# Nanobody variants against an ArnR1-like winged helix-turn-helix domain-containing protein

Target, an ArnR1-like winged helix-turn-helix domain-containing protein: MKLGKEQIKDWIIFKLSYKRIWEKRHISETNLVKPYKEMKKNIIKQADILVKEGILVKFPHTGETHYHLNPRMGDKIKEIVRGYKP

Starting nanobody, numbered sequentially rather than by an antibody scheme: EVQLVESGGGLVQPGGSLRLSCAASGFTFSGYAMYWVRQAPGKGLEWVATILPFFNEKYYVDSVKGRFTISRDNAKKSLYLQMNSLRAEDTAVYYCARGRYPLRGETGTDEGVEYRGQGTLVTVSS

Backbone model:
Amino acid sequence: MKLGKEQIKDWIIFKLSYKRIWEKRHISETNLVKPYKEMKKNIIKQADILVKEGILVKFPHTGETHYHLNPRMGDKIKEIVRGYKP
Amino acid sequence: EVQLVESGGGLVQPGGSLRLSCAASGFTFSGYAMYWVRQAPGKGLEWVATILPFFNEKYYVDSVKGRFTISRDNAKKSLYLQMNSLRAEDTAVYYCARGRYPLRGETGTDEGVEYRGQGTLVTVSS
């Protein structure tokens, strides 16, 4: 259980970094969870924790919550991503 | 004690295919992201692909998307790269690499240290 939470957080960070979802771009809640719709509750729970930690920013857009990486945390985000690629 | 051993490189014609393997030992393989990097002659290292230990999520540099497939077998502690539709610009030494940290909540060895094997040469030439 605890392991799945941290894996989901790392996956979110890596996904958004790979897709370059920083400030000029943002991702809907629906697209954030793809392709794992069945895990939507767990994924969104971890995304909201990352917002509280300052790693993500969320805002309402077109009737849905949207997210992007927080550029002010760029060095920390890059450190996390570096653990998964050079 | 961490060891990564690449194999499967060779000489192949443009449009051909190769499958690279990486045998891993000395760490909890299933807890780490694994990746391939390559170094073309006289060039720096280029990231090729990453596979997360979670969901089998796979990520690729744009130049290889649709042609290369990264995969892993946690039971065999092995990482793979299937390379199809090879081009001359894919010529490089390919290295298997382990991420610097296990996923959060996992216990791992040598945290903060990136490991890379000795490489396997892929030559794509007519």
């Amino acid at each position: 259980m605890k392991l799945g939470k941290e894996q989901i957080k790392d996956w979110i960070i890596f996904k958004l970094s790979y897709k370059r979802i920083w400030e000029k771009r943002h991702i809907s809640e629906t697209n954030l969870v793809k392709p794992y719709k069945e895990m939507k509750k767990n994924i969104i729970k971890q995304a909201d924790i990352l917002v509280k930690e300052g790693i993500l920013v969320k805002f309402p857009h077109t009737g849905e919550t949207h997210y992007h990486l927080n550029p002010r945390m760029g060095d920390k985000i890059k450190e996390i991503v570096r653990g998964y690629k050079p | 004690e961490v060891q990564l051993v690449e194999s499967g490189g060779g000489l192949v014609q443009p449009g051909g295919s190769l499958r690279l393997s990486c045998a891993a030992s000395g760490f909890t393989f299933s807890g780490y992201a694994m990746y391939w990097v390559r170094q073309a002659p006289g060039k720096g290292l280029e990231w090729v692909a990453t596979i997360l230990p979670f969901f089998n999520e796979k990520y690729y540099v744009d130049s290889v998307k649709g042609r290369f497939t990264i995969s892993r077998d946690n039971a065999k502690k092995s990482l793979y790269l299937q390379m199809n539709s090879l081009r001359a610009e894919d010529t490089a030494v390919y290295y298997c690499a382990r991420g610097r940290y296990p996923l959060r909540g996992e216990t791992g060895t040598d945290e903060g240290v990136e490991y890379r094997g000795q490489g396997t040469l892929v030559t794509v030439s007519s």

All structures and binding effects described here are computed predictions, not measurements.

## CDR2 and the target's aromatic surface

Trial 1 combines L52->F in CDR2 with E111->Y in CDR3, and the modelled interaction gets much stronger. The starting nanobody has no reliable placement on the target. Now F52 rests against target W11, F14 and Y84, while Y111 lies against target G83. A phenyl ring plausibly suits this aromatic cluster better than leucine, although neither substitution is tested alone. Both carry forward.

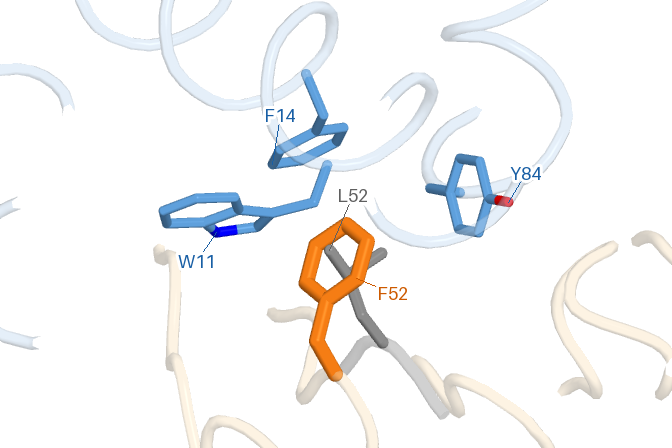
L52->F beside target W11, F14 and Y84, with the old side chain gray, the new one orange and target residues blue. Throughout, dashed lines are the polar contacts of just the one model drawn; a bond that most other predictions lack is treated as absent in the text.

Trial 2 adds S30->G, T50->I and Y101->V, which together are predicted to diminish binding greatly. Binder T50 hydrogen-bonds to the backbone of target Y84, whereas isoleucine offers only nonpolar contact with target F14 and Y84. Positions 30 and 101 lose their faint contacts, and binder F52 and F55 separate from target Y84 and L3, respectively. The missing hydrogen bond may contribute, but its effect is not isolated. The set is dropped.

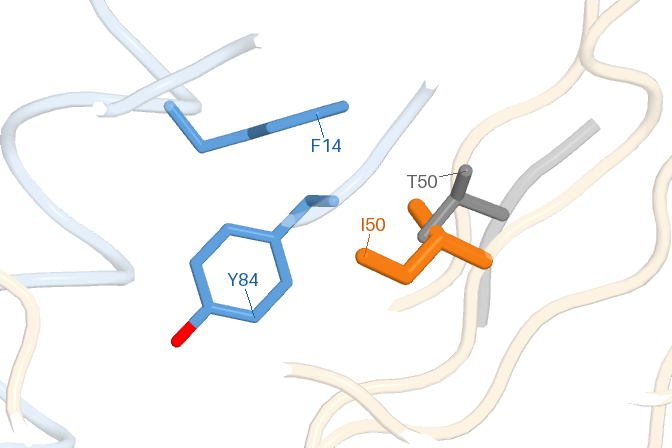
T50->I with target F14 and Y84.

With Y59->H, in trial 3, the nanobody is far less likely to bind, by the model. Y59, in CDR2, hydrogen-bonds to target W11 and leans on F14 and Y18. The histidine variant cannot be placed with confidence, perhaps because its smaller, more polar ring cannot span those residues. Y59 stays.

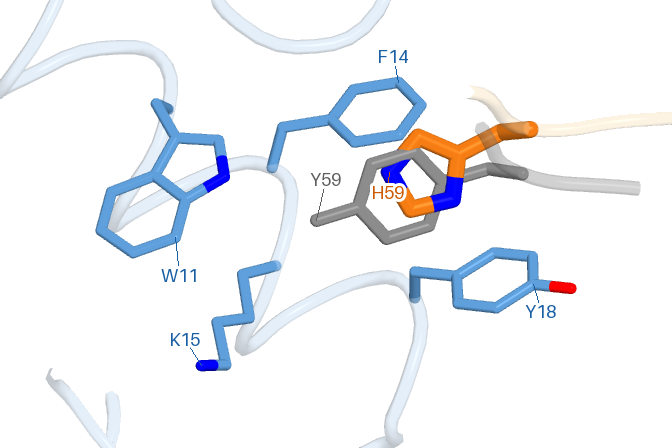
Y59->H with target W11, F14, K15 and Y18.

Trial 4, F52->Y, is far inferior by the score. It adds just a hydroxyl to the ring seated among target W11, F14 and Y84, yet no dependable binding arrangement remains. The cluster probably lacks room or a partner for that polar group. The trial 1 variant remains the best design so far.

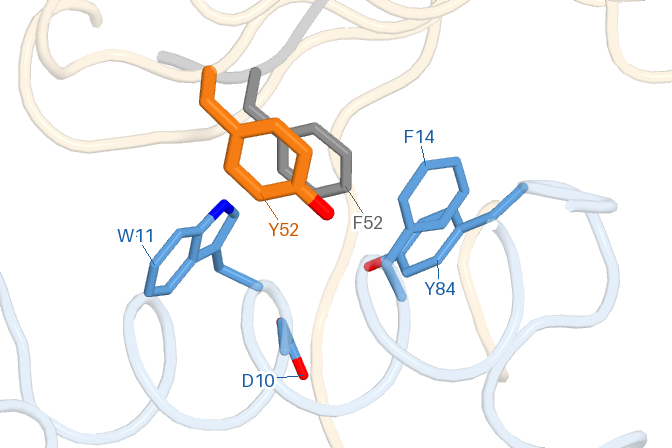
F52->Y with target D10, W11, F14 and Y84.

## CDR3 and the neighbouring loops

Trial 5 makes three CDR3 substitutions, Y101->T, R104->G and Y111->N, and is predicted to boost binding. Previously, Y101 grazes target Q7, D10 and Y84, R104 grazes E6, and Y111 rests on G83. None of the replacements holds a lasting contact, but binder Y59 gains packing against target W11, and binder R100 against target I80. Trimming bulky side chains may let these neighbours settle closer. All three carry forward, with their individual shares unknown.

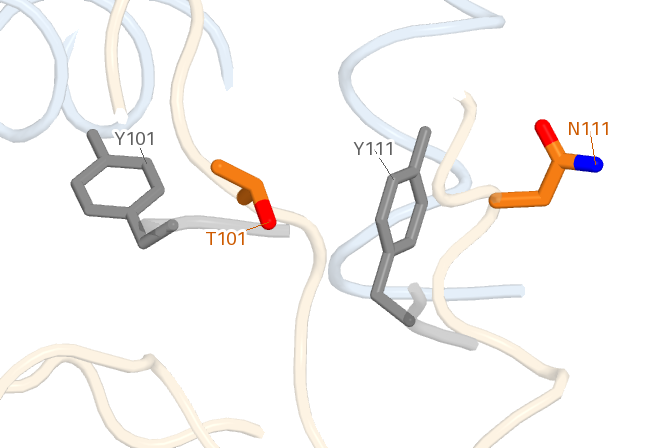
Y101->T and Y111->N, with the old binder laid onto the new pose and no target residue near enough to draw.

In trial 6, Y35->L, Y59->I and L103->K make the modelled interaction weaker. In CDR1, L35 keeps target P86 but loses Y84. I59 contacts target F14 and K85, giving up Y18 and the hydrogen bond to W11. K103 sits more firmly against target E6. Elsewhere, binder G31, V37 and W47 lose their contacts with target Q7, P86 and Y18, respectively. Removing the tyrosines probably outweighs any benefit from lysine, and nothing is kept.

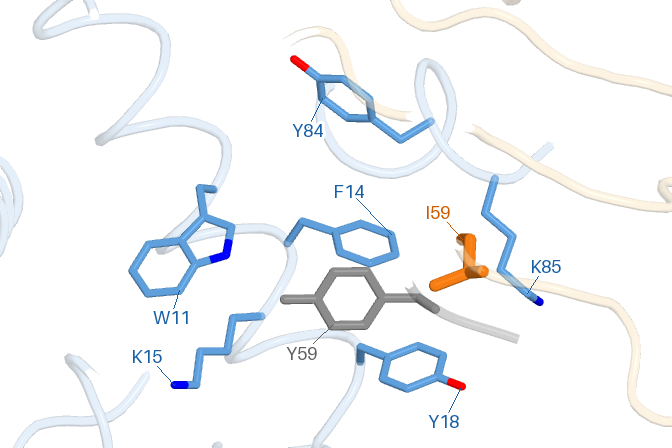
Y59->I with target W11, F14, K15, Y18, Y84 and K85.

Trial 7, P102->G, leaves predicted binding about the same. The CDR3 proline lies against target E6 and Q7, while glycine only brushes E6, D10 and Y84. The proline's packing therefore seems to add little in this background. With no gain, P102 stays.

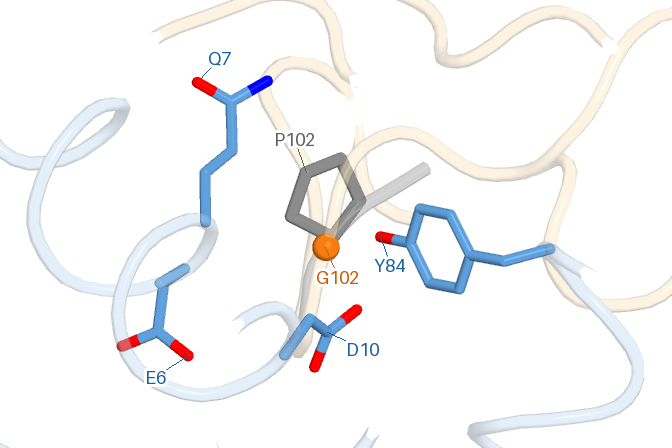
P102->G with target E6, Q7, D10 and Y84.

## The target's N-terminal helix and the Y36 loop

Trial 8 brings together P53->L, F54->W and G99->S, and the result is inferior by the score. Locally, contact grows: L53 presses on target Q7, W54 adds target I8 to L3, Q7 and W11, and S99 meets target Y84. However, binder R100 loses its packing with target I80 and Y84, and binder P102 loses target Q7. The added bulk may displace CDR3, so that local gains carry a cost elsewhere. The substitutions are discarded.

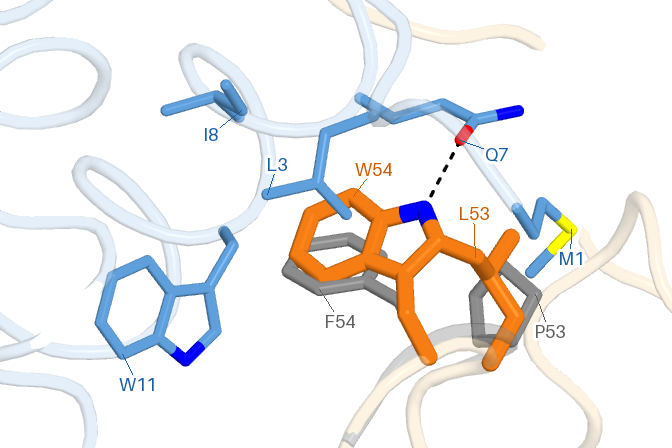
F54->W and P53->L with target M1, L3, Q7, I8 and W11.

E57->A, Y59->R and L103->I make up trial 9, where the modelled interaction gets much weaker. In the best design so far, E57 hydrogen-bonds to and lies against target W11 and Y36, Y59 engages W11, F14 and Y18, and L103 skims E6. The variant has no trustworthy placement and is set aside. Removing both hydrogen-bond partners of target W11 is a plausible cause, though the substitutions cannot be separated here.

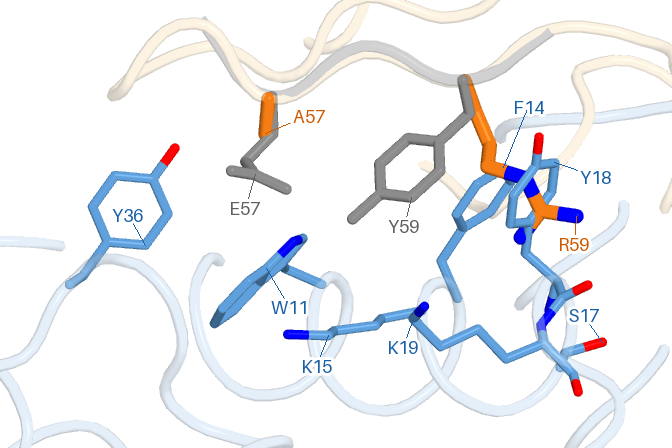
Y59->R and E57->A laid onto the earlier design's pose, near target residues including W11, F14, Y18 and Y36.

Trial 10 tests Y59->V alone, which is predicted to diminish binding sharply. Again the model finds no convincing complex. Short, branched valine cannot hydrogen-bond to target W11 through its side chain and probably cannot cover F14 and Y18 as the ring does. Tyrosine is retained.

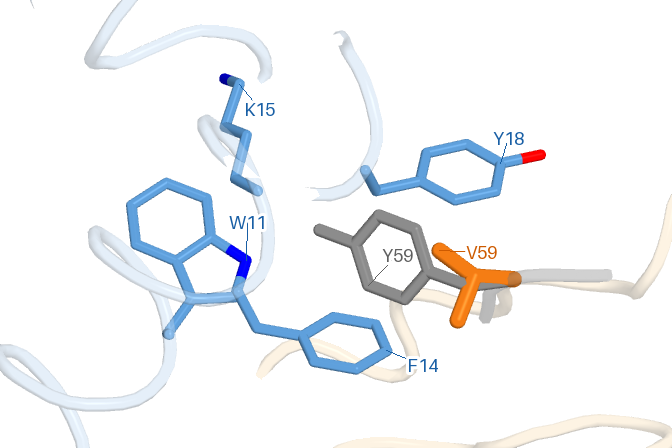
Y59->V with target W11, F14, K15 and Y18.

After T101->N in trial 11, the nanobody is more likely to bind, by the model. Threonine has no persistent target contact, and asparagine only brushes target L3. Binder P53 gains packing against target Q7, while the backbone of binder G31 loses its hydrogen bond to that residue. These shifts do not clearly explain the gain, which might reflect the shape of CDR3. This variant becomes the best design so far.

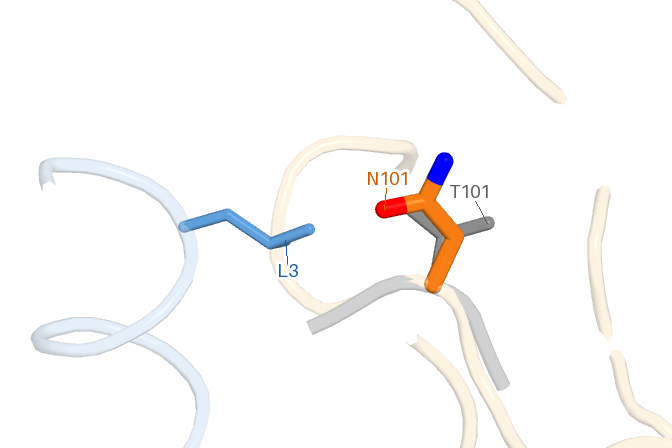
T101->N with target L3.

Trial 12 shortens a CDR2 side chain with E57->D, and the modelled interaction gets weaker. Aspartate preserves the charge, along with the hydrogen bonds and packing with target W11 and Y36. Binder G31 regains its bond to target Q7, but binder P53 and Y59 lose packing with target Q7 and W11, respectively. Reaching the same partners with a shorter chain may pull CDR2 out of position. E57 stays.

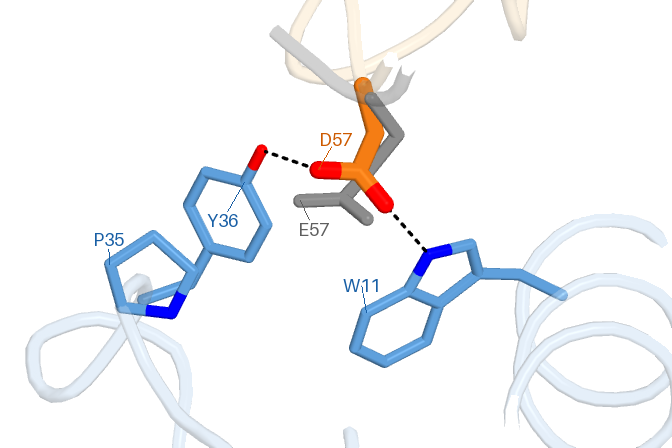
E57->D with target W11, P35 and Y36.

P53->M, in trial 13, is predicted to diminish binding. Proline rests against target Q7, whereas methionine makes only glancing contact with Q7 and Y84. Binder T50 gains packing with target Y84, and binder R100 and P102 with target D10, but R100 loses target I80 and binder L103 loses target E6. Compact, rigid proline may hold CDR2 in a better shape, and it is kept.

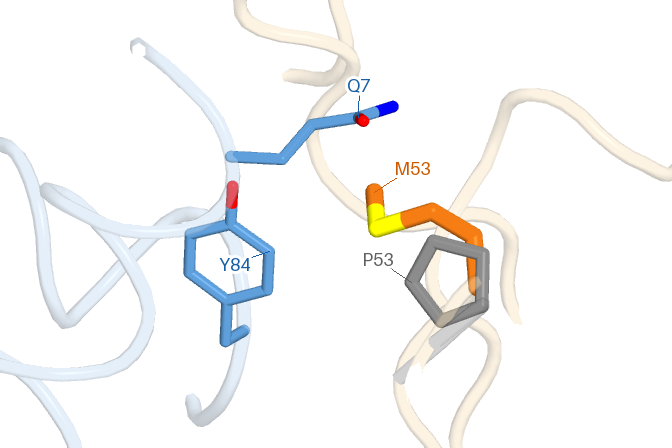
P53->M with target Q7 and Y84.

## CDR3 and the target's C-terminal end

Trial 14 pairs N111->E with V113->E and comes out about level by the score. N111 lightly contacts target R82 and G83, while E111 sits near the like charge of target E79. E113 gives up valine's contact with target P86. Binder L103 gains target K2, and binder E57 loses its hydrogen bond to target W11. These mostly unfavorable changes do not explain the neutral outcome. Neither substitution carries forward.

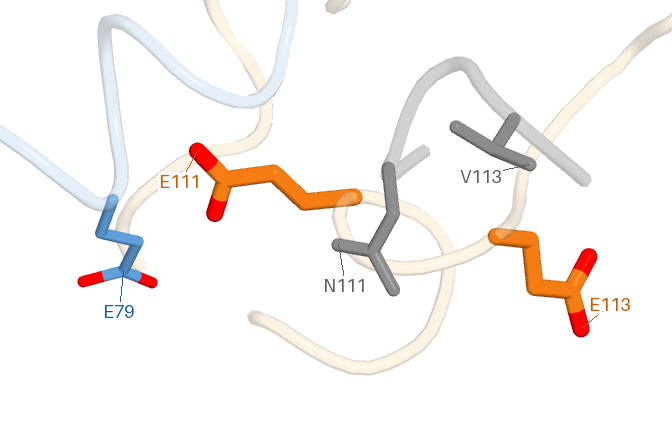
N111->E and V113->E with target E79, the old binder laid onto the new pose.

In trial 15, R100->Y and N111->G leave the nanobody far less likely to bind, by the model. R100 forms a salt bridge with target D10 and lies along I80, G83 and Y84. Tyrosine keeps only the packing and backbone hydrogen bond with G83. G111 has no stable contact, and binder P53 loses target Q7. Because N111 is peripheral, losing arginine's charge and reach is the likelier cause, though glycine could also alter the loop. Both are dropped.

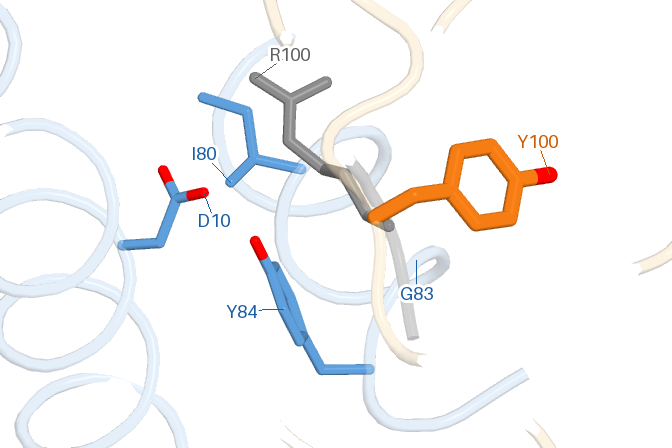
R100->Y with target D10, I80, G83 and Y84.

## Both ends of the target's N-terminal helix

Trial 16, Y59->F, is inferior by the score. Phenylalanine still contacts target W11, F14 and Y18 and adds K15, but it lacks the hydroxyl that bonds to W11. The decline is smaller than with histidine or valine, suggesting that the six-membered ring and the hydroxyl both contribute. Y59 stays.

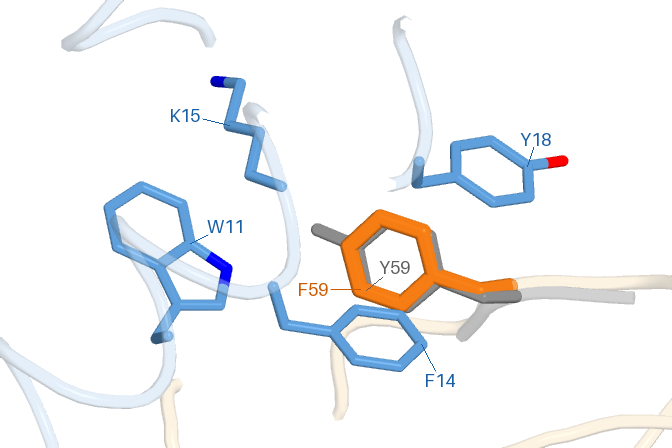
Y59->F with target W11, F14, K15 and Y18.

Trial 17 introduces N101->Y, and the modelled interaction gets much weaker. Asparagine's light contact with target L3 disappears, and tyrosine finds no steady partner. Binder R100 loses target I80, while binder P102 and L103 lose target E6. A bulky ring here seems to disturb how its CDR3 neighbours sit. N101 is retained.

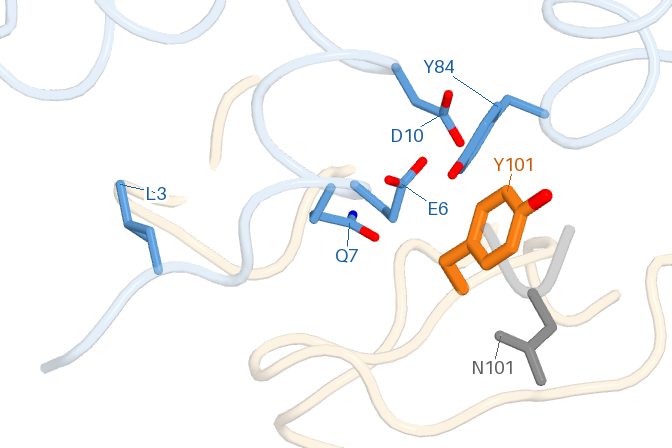
N101->Y with target L3, E6, Q7, D10 and Y84.

## The whole interface

The best design overall comes from trial 11. It differs from the start by L52->F, Y101->N, R104->G and E111->N, and its modelled interaction is far stronger, with a confidently predicted interface.

Final sequence: EVQLVESGGGLVQPGGSLRLSCAASGFTFSGYAMYWVRQAPGKGLEWVATIFPFFNEKYYVDSVKGRFTISRDNAKKSLYLQMNSLRAEDTAVYYCARGRNPLGGETGTDNGVEYRGQGTLVTVSS

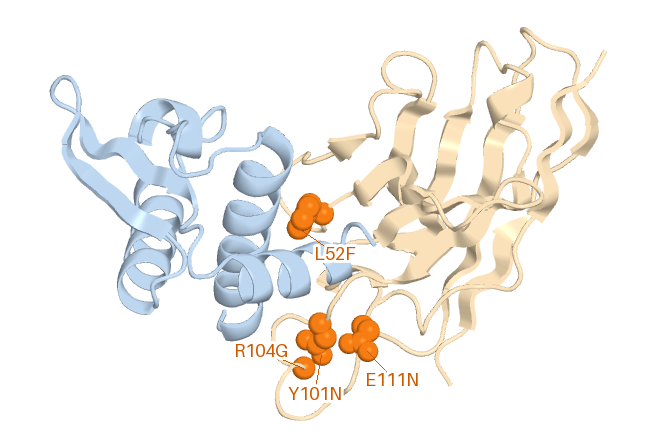
The whole final complex, with the target pale blue, the binder pale orange and side chains that differ from the start as orange spheres.

The predictions favor a binder that covers target W11, F14, Y18 and Y84 with aromatic rings and well-placed hydrogen bonds, chiefly from CDR2. That means phenylalanine at 52, tyrosine at 59, glutamate at 57 to reach target W11 and Y36, proline at 53 and probably threonine at 50 for the target Y84 backbone. Binder F54 and F55 extend the nonpolar surface toward target I8, M39 and I43.

In CDR3, the predictions favor arginine at 100, linking target D10 with I80, G83 and Y84, beside a modest polar residue at 101, where asparagine fares best. Around the edge, binder Y35, V37 and V113 meet target P86, and binder W47, Y60 and K65 meet target Y18, though none is tested alone. Binder positions 102, 111 and 113 appear more tolerant.

By the model, the changes to avoid are a hydroxyl at 52, replacing the tyrosine at 59, a shorter acid at 57, bulk at 53 or 101, and probably loss of the positive charge at 100. A new contact is best judged together with what its neighbours lose.